User: The target is a LytTR family transcriptional regulator DNA-binding domain-containing protein from Eubacteriales.

Target sequence: MKEMGDANKITGYGEHRELYRISTDEILYFEAVGEKVFAYTEQEIYEIKNRLYQIEEKVNSYDFTRASKSMLVNTDRISSIASISGSRGKIMMDNGEAVIASRMYYKPLLSSMKWKKIS

Starting nanobody, numbered sequentially: QVQLVESGGGLVQPGGSLRLSCAASGIIVSINAVGWYRQAPGKQRELVARSVPDTPIKYADSVKGRFTISRDNDKSTVYLQMNSLKPEDTAVYYCNIRTRRVEGVPRTLSWGQGTQVTVSS

Computed backbone of the complex, before any changes:
């Protein structure tokens, strides 16, 4: 039993401070930038009024995994992963954006995914 | 202040062509991700084409081979060339620009107001 009542939704703020309930399936990744955290979807950017570690707890770690100290990526939305220099990983999200997995997070991320093709 | 203004929409017969333009001000087109989306009445807005620097261009399956996204950096403009138009392409077309990732800087996303494309006989 999860501690949150709505683990598949997260609350965020739009550009004009509108309040939204956002399906975690729509979120590609979260990023901490300074003291703020943002959720990125295909068509929108939302500010989340939680710290990244709190978000990690809320979104059920099975679907979201750390790529770095500042990033939490939706593993269901990854289209490809490749090793790059410095024992890091280049993660291509299915919206065409690249996210870099840092050295300390790359191999754990690969291990947690048990990557397989969906056809 | 970022502004995106779409133009070039209109009424066209099936099989026809249109070229949509998205004039951008207050933002650099060449270094950022640009995209075209469309929304038909009663439907959610959907991706048509997306161009991200250093990344293969993505097209919706329904428009592949018929539509081409491009940009003219000197004119700060993003284009969508639409060929072999079909009635199902009828929608309001929107452009957007998403700022590239810069460490320590929040990304932003800007949308235009849209231009109507109607394909009917």
């Amino acid at each position: 039993m999860k501690e949150m009542g709505d683990a598949n939704k997260i609350t965020g703020y739009g550009e004009h401070r509108e309040l939204y309930r956002i399906s975690t399936d729509e979120i590609l990744y979260f990023e901490a930038v300074g003291e703020k955290v943002f959720a990125y979807t295909e068509q929108e950017i939302y500010e989340i009024k939680n710290r990244l570690y709190q978000i990690e707890e809320k979104v059920n770690s099975y679907d979201f995994t750390r790529a770095s100290k500042s990033m939490l990526v939706n593993t269901d939305r990854i289209s490809s992963i490749a090793s790059i220099s410095g024992s890091r990983g280049k993660i291509m999200m299915d919206n065409g954006e690249a996210v870099i997995a840092s050295r300390m997070y790359y191999k754990p991320l690969l291990s947690s995914m048990k990557w397989k093709k969906i056809s | 202040q970022v502004q995106l203004v779409e133009s070039g929409g209109g009424l066209v017969q099936p099989g026809g062509s249109l070229r949509l333009s998205c004039a951008a001000s207050g933002i650099i087109v060449s270094i950022n991700a640009v995209g075209w989306y469309r929304q038909a009445p009663g439907k959610q807005r959907e991706l048509v084409a997306r161009s991200v620097p250093d990344t293969p261009i993505k097209y919706a399956d329904s428009v592949k081979g018929r539509f081409t996204i491009s940009r003219d950096n000197d004119k700060s403009t993003v284009y969508l060339q639409m060929n072999s138009l079909k009635p199902e392409d009828t929608a309001v077309y929107y452009c957007n620009i998403r700022t590239r990732r810069v460490e320590g800087v929040p990304r932003t996303l800007s949308w235009g107001q849209g231009t109507q494309v109607t394909v009917s006989s």

Expert: All structures and binding outcomes here are computed predictions, with no experiments behind them.

User: Do A to R at position 33 and T to N at position 55 improve, impair or maintain the nanobody's binding?

Expert: They likely impair it severely. Beforehand, A33 in CDR1 has no steady contact and T55 in CDR2 only grazes target G96. The variant has no reliable pose, so contacts cannot explain the drop or assign it to either substitution. The starting design remains the parent sequence.

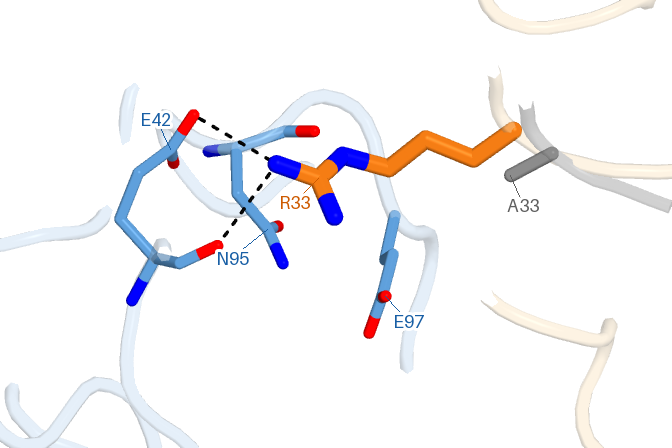
A to R at position 33 near target E42, N95 and E97, with the old side chain gray, the new one orange and target residues blue. The close-ups each come from a single predicted structure, whose polar contacts are dashed; only those that persist from model to model count as bonds in the text.

User: With T to N at position 55 and R to W at position 98, does binding go down?

Expert: No, it is predicted to stay about level. N55 rests against target M92. In CDR3, W98 trades the arginine's salt bridge with target E97 for packing on Y40, while binder Y37 and R50 lose their bonds to target E42. New packing may offset the lost polar contacts. Neither substitution is kept.

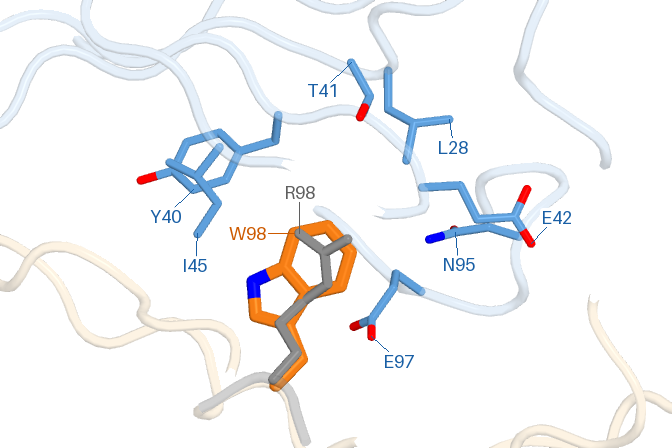
R to W at position 98, with target Y40, E42, I45 and E97.

User: Classify binding after R to W at position 98 and L to V at position 109: increased, decreased or unchanged?

Expert: Increased, in the prediction. W98 again gives up target E97, but now lies along E42, Q43, E44 and I45. Also in CDR3, V109 keeps only target I45 of the leucine's Q43, E44 and I45. The smaller valine may leave room for the broad ring, though neither substitution is isolated. Both enter the parent sequence.

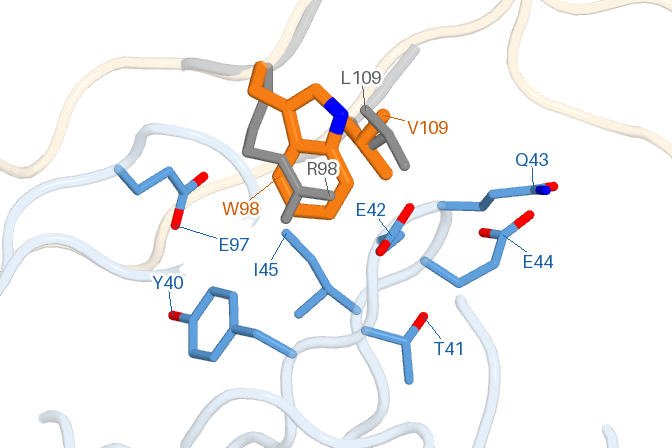
R to W at position 98 and L to V at position 109, with target E42, Q43, E44 and I45.

User: If the parent sequence acquires A to R at position 33 alone, which way does binding move?

Expert: Upward, most likely. Where alanine has no steady partner, arginine forms salt bridges with target E42 and E97 and a hydrogen bond to the E42 backbone. Binder Y37 also regains its hydrogen bond to E42. A long, positive side chain seems to suit this acidic patch, so the first round's result may reflect its different sequence context. R33 joins the parent sequence.

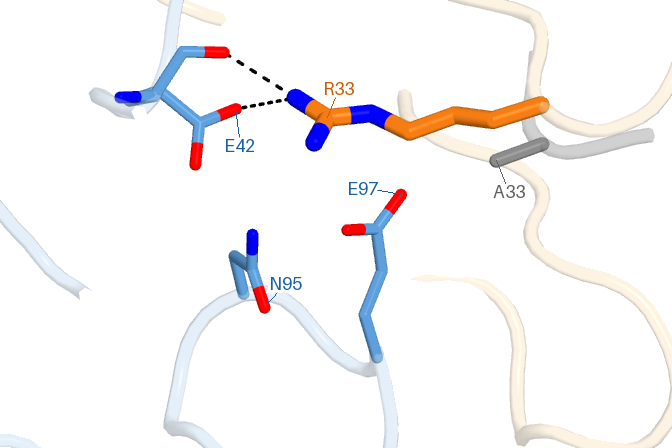
A to R at position 33, with target E42, N95 and E97.

User: Estimate the effect of T to N at position 55 with R to S at position 107.

Expert: They likely impair binding. In this parent sequence, T55 packs against target G96 and hydrogen-bonds to its backbone, whereas N55 only brushes M92 and G96. S107 in CDR3 still touches target Y40, adding a backbone hydrogen bond, but lacks the arginine's salt bridge with E97. Either loss could matter, and both substitutions are dropped.

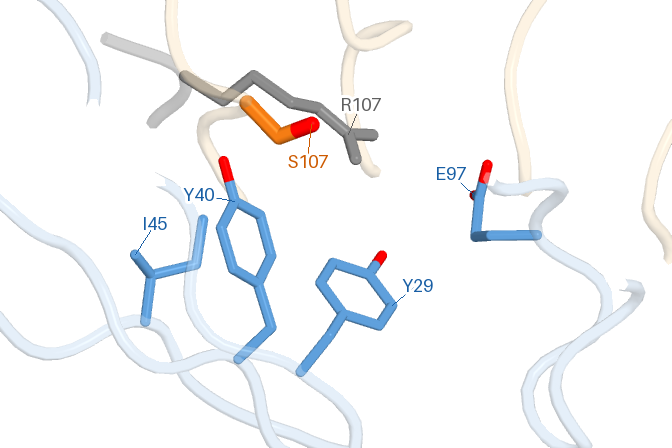
R to S at position 107, with target Y40 and E97.

User: Does binding fall after I to D at position 28 and R to Q at position 33?

Expert: No, predicted binding holds roughly steady. CDR1 position 28 has no stable contact with either side chain. Q33 loses the bonds to target E42 and E97 and hardly reaches N95. Meanwhile, binder R101 picks up a salt bridge with E97, which may compensate. R33 therefore looks dispensable in this combination, but the parent sequence stays.

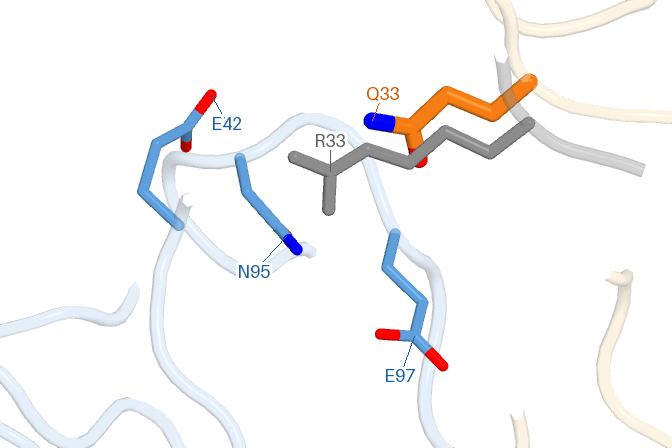
R to Q at position 33, with target E42, N95 and E97.

User: How would you classify V to I at position 52 with T to A at position 108?

Expert: Predicted binding is decreased. In CDR2, I52 keeps the valine's packing on target G96 and adds E97. In CDR3, position 108 only skims target I45 before and after. The contacts do not explain the decline, and neither substitution is kept.

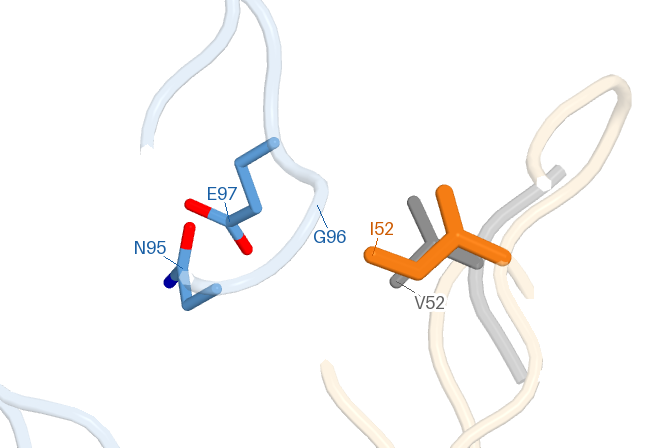
V to I at position 52, with target N95, G96 and E97.

User: Suppose the parent sequence takes R to P at position 107. Where does binding go?

Expert: Sharply downward, most likely. Proline touches target I45 but gives up the arginine's packing on Y40 and salt bridge with E97. Binder R33 also loses E97, and W98 loses target E42 and Q43. Proline removes the charge and constrains the backbone, which may displace neighboring contacts. R107 stays.

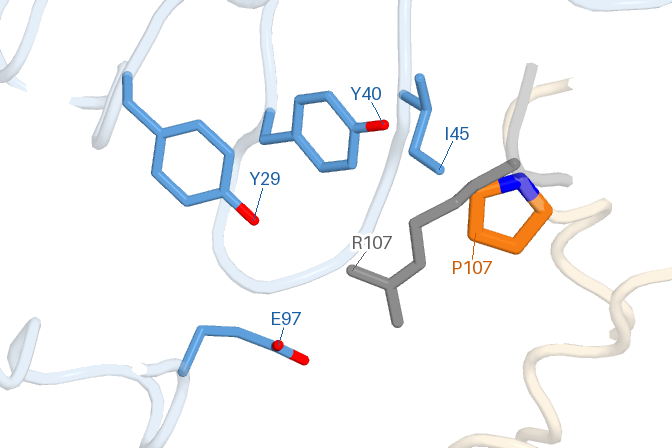
R to P at position 107, with target Y40, I45 and E97.

User: Does T to M at position 55 improve, impair or maintain binding?

Expert: It likely impairs it. Methionine lies against target M92, in place of the threonine's packing and hydrogen bond at G96. Glycine leaves its backbone accessible, and a short hydroxyl-bearing side chain appears to suit it better than a long hydrophobic one. T55 stays.

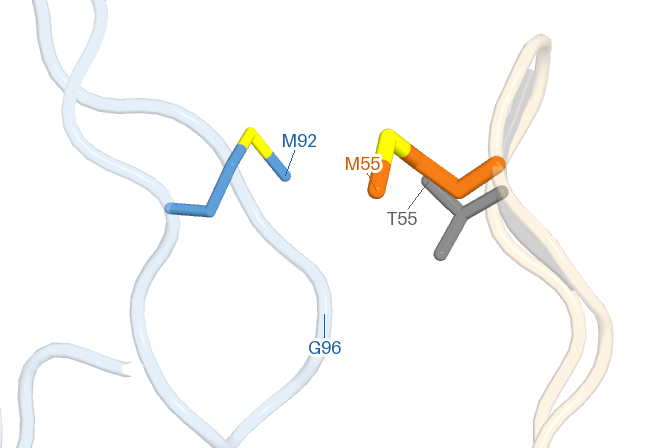
T to M at position 55, with target M92 and G96.

User: After R to L at position 50, does binding go down?

Expert: Yes, it is predicted to fall. R50 in CDR2 forms a salt bridge with target E42 and hydrogen bonds to the backbones of D94 and N95. Leucine can make none of these and only grazes N95. Binder R33 and Y37 also lose bonds to E42, suggesting that R50 supports a shared polar network. It is retained.

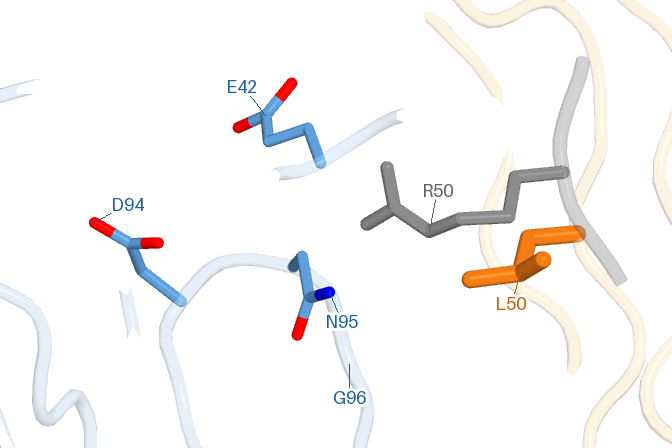
R to L at position 50, with target E42, D94 and N95.

User: Is binding increased, decreased or unchanged by V to T at position 109?

Expert: Decreased, by prediction. Valine lightly touches target E15, Q43, E44 and I45, while threonine packs against E44 and I45 and hydrogen-bonds to E44. These gains do not explain the result, although stripping water from the hydroxyl could cost more than its bond returns. V109 stays.

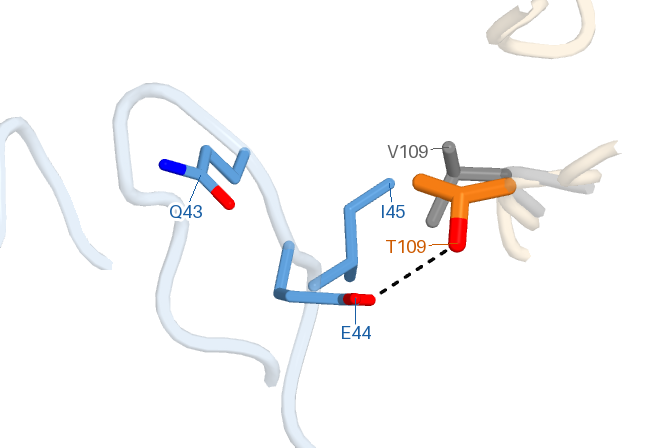
V to T at position 109, with target Q43, E44 and I45.

User: Which direction would R to H at position 33 move binding?

Expert: Downward, most likely. The shorter, mostly neutral histidine packs against and hydrogen-bonds to target E97, but forms neither of the arginine's salt bridges. Binder R50 switches from target E42 to E97, and Y37 loses its E42 bond. Since glutamine was tolerated in combination, this wider retreat from E42 may matter more than the missing charge. R33 stays.

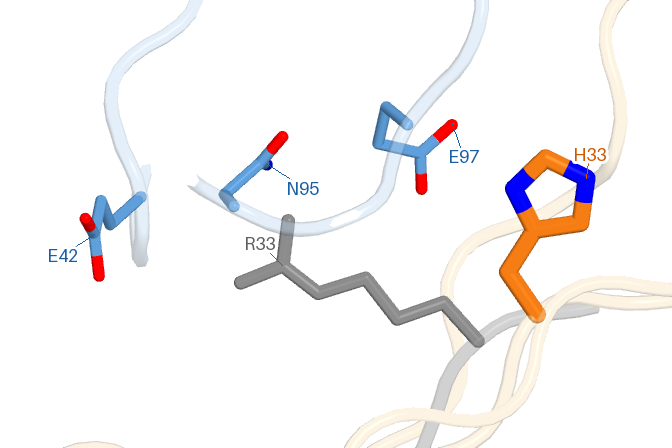
R to H at position 33, with target E42 and E97.

User: What is your estimate for V to S at position 52 with T to Q at position 55?

Expert: They likely impair binding. S52 makes only glancing contact with target G96, where valine packs. Q55 lies against target M92 and G96 but lacks the threonine's backbone hydrogen bond. Both plausibly loosen CDR2's fit to this turn, though their effects cannot be separated. Neither is kept.

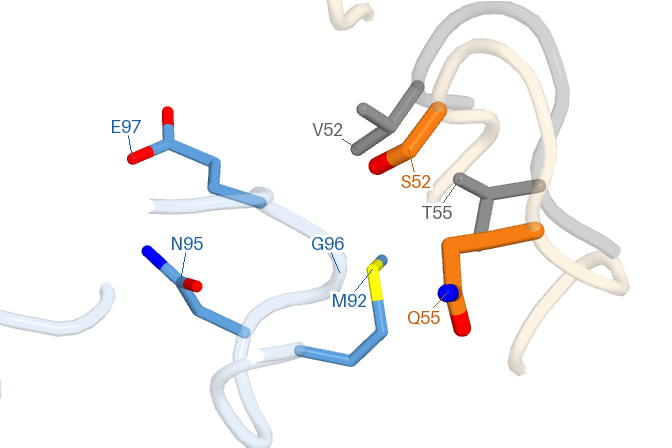
V to S at position 52 and T to Q at position 55, with target M92 and G96.

User: Does binding drop with G to Y at position 104 and V to A at position 109?

Expert: Yes, the predicted drop is large. In the parent sequence, G104 in CDR3 just brushes target V33, and V109 sits lightly by Q43 to I45. The variant yields no dependable pose. Tyrosine might crowd the loop or alanine might remove support, but no contacts confirm either idea. Both are discarded.

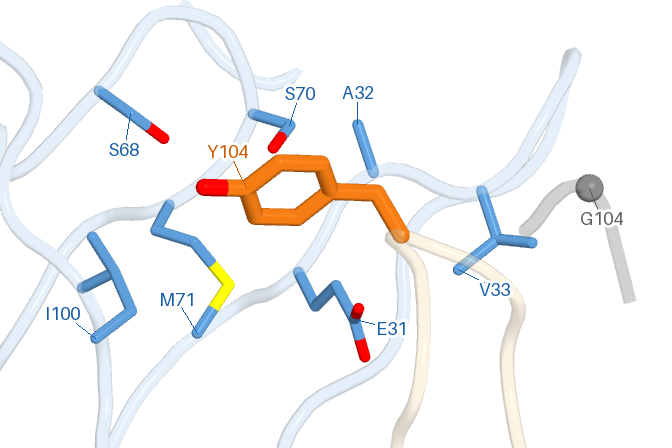
G to Y at position 104, overlaid on the parent sequence's pose, near target E31, V33 and M71.

User: Classify the effect of R to L at position 33 with R to K at position 50.

Expert: Decreased binding is predicted. L33 rests against target E97 without either salt bridge. K50 preserves the salt bridge with target E42 but loses the arginine's hydrogen bonds to the D94 and N95 backbones. Arginine's broader hydrogen-bonding group may matter beyond its charge, though the paired substitution leaves that uncertain. Both arginines stay.

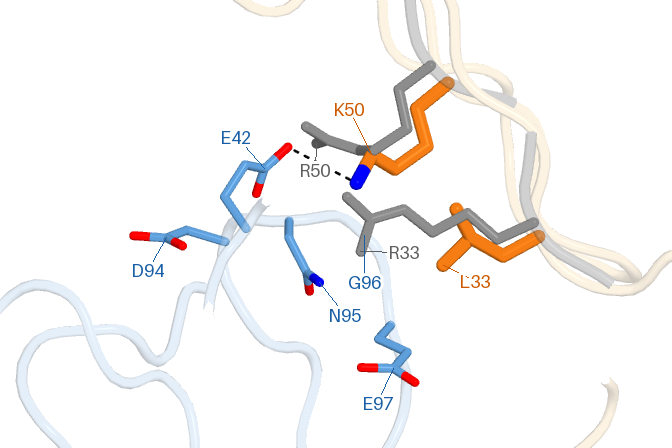
R to L at position 33 and R to K at position 50, with target E42, D94, N95 and E97.

User: If the parent sequence gains R to H at position 101, which way does binding move?

Expert: Far downward, most likely. R101 in CDR3 hydrogen-bonds to target Y29 and forms a salt bridge with E31, while histidine manages only a hydrogen bond to E31. Binder W98 also loses target Y40 and E42, and W111 loses its bond to E44. Arginine's reach and charge seem to anchor the loop, so it stays.

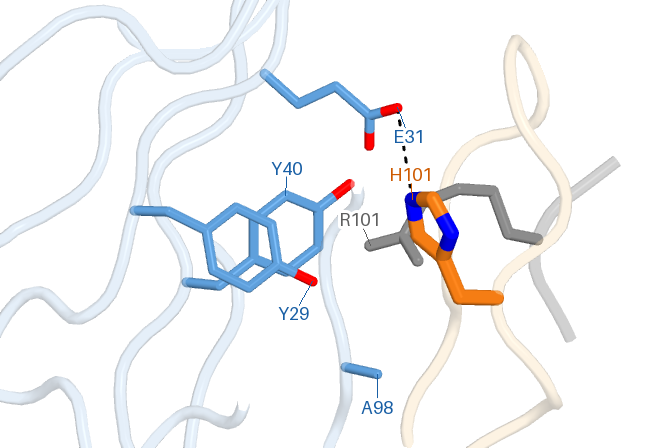
R to H at position 101, with target Y29 and E31.

User: Do G to N at position 104 and R to E at position 107 improve, impair or maintain binding?

Expert: They likely impair it severely. G104 grazes target V33 and R107 engages Y40 and E97, but the variant has no trustworthy pose. Glutamate could repel E97, and the loop may need glycine's flexibility. Neither explanation is isolated, and neither substitution is kept.

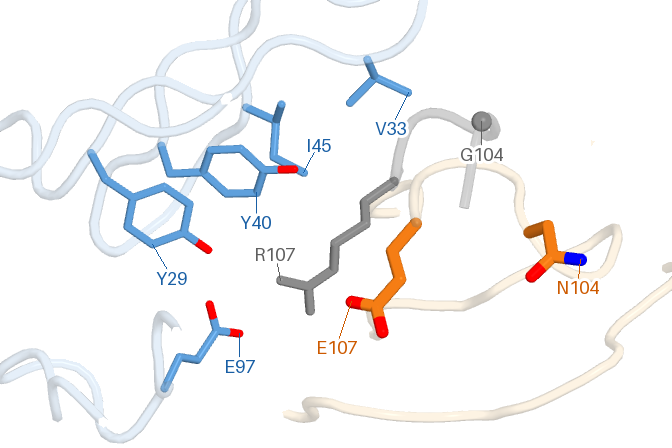
G to N at position 104 and R to E at position 107, overlaid on the parent sequence's pose, with target V33, Y40 and E97.

User: Which design is best overall?

Expert: The one carrying A to R at position 33, R to W at position 98 and L to V at position 109. It is predicted to bind far better than the starting nanobody, with moderate confidence in the modelled interface.

Final sequence: QVQLVESGGGLVQPGGSLRLSCAASGIIVSINRVGWYRQAPGKQRELVARSVPDTPIKYADSVKGRFTISRDNDKSTVYLQMNSLKPEDTAVYYCNIWTRRVEGVPRTVSWGQGTQVTVSS

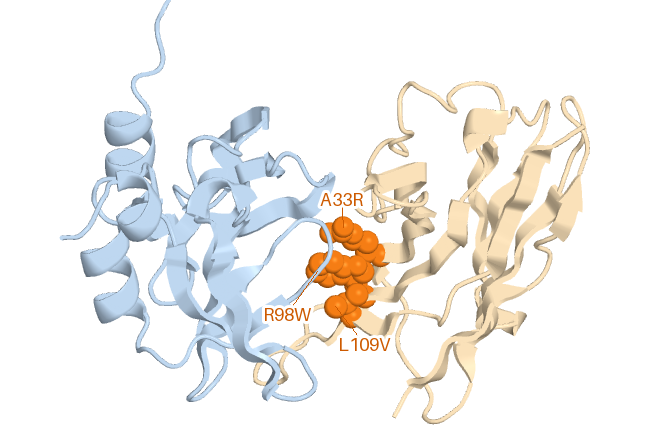
The whole final complex, with the target pale blue, the binder pale orange and side chains that differ from the start as orange spheres.

User: What does this target want from a binder?

Expert: The predictions favor long, positive side chains facing its glutamates: binder R101 at target E31, R107 at E97, R50 at E42, and R33 between E42 and E97, although glutamine at 33 is tolerated in one combination.

They also favor a broad aromatic ring at binder position 98, covering target Y40 and E42 to I45, paired with a small hydrophobic valine at 109. Compact V52 and hydrogen-bonding T55 suit target G96. Binder P106 packs against target V33 and F38, and framework Y37, R45 and W111 hold target E42 to E44, though no substitutions probe these four positions.

The predictions argue against leucine at binder position 50, histidine at 33 or 101, methionine at 55, proline at 107 and threonine at 109. Replacing G104 or putting a negative charge at 107 also looks risky, on evidence from paired substitutions only.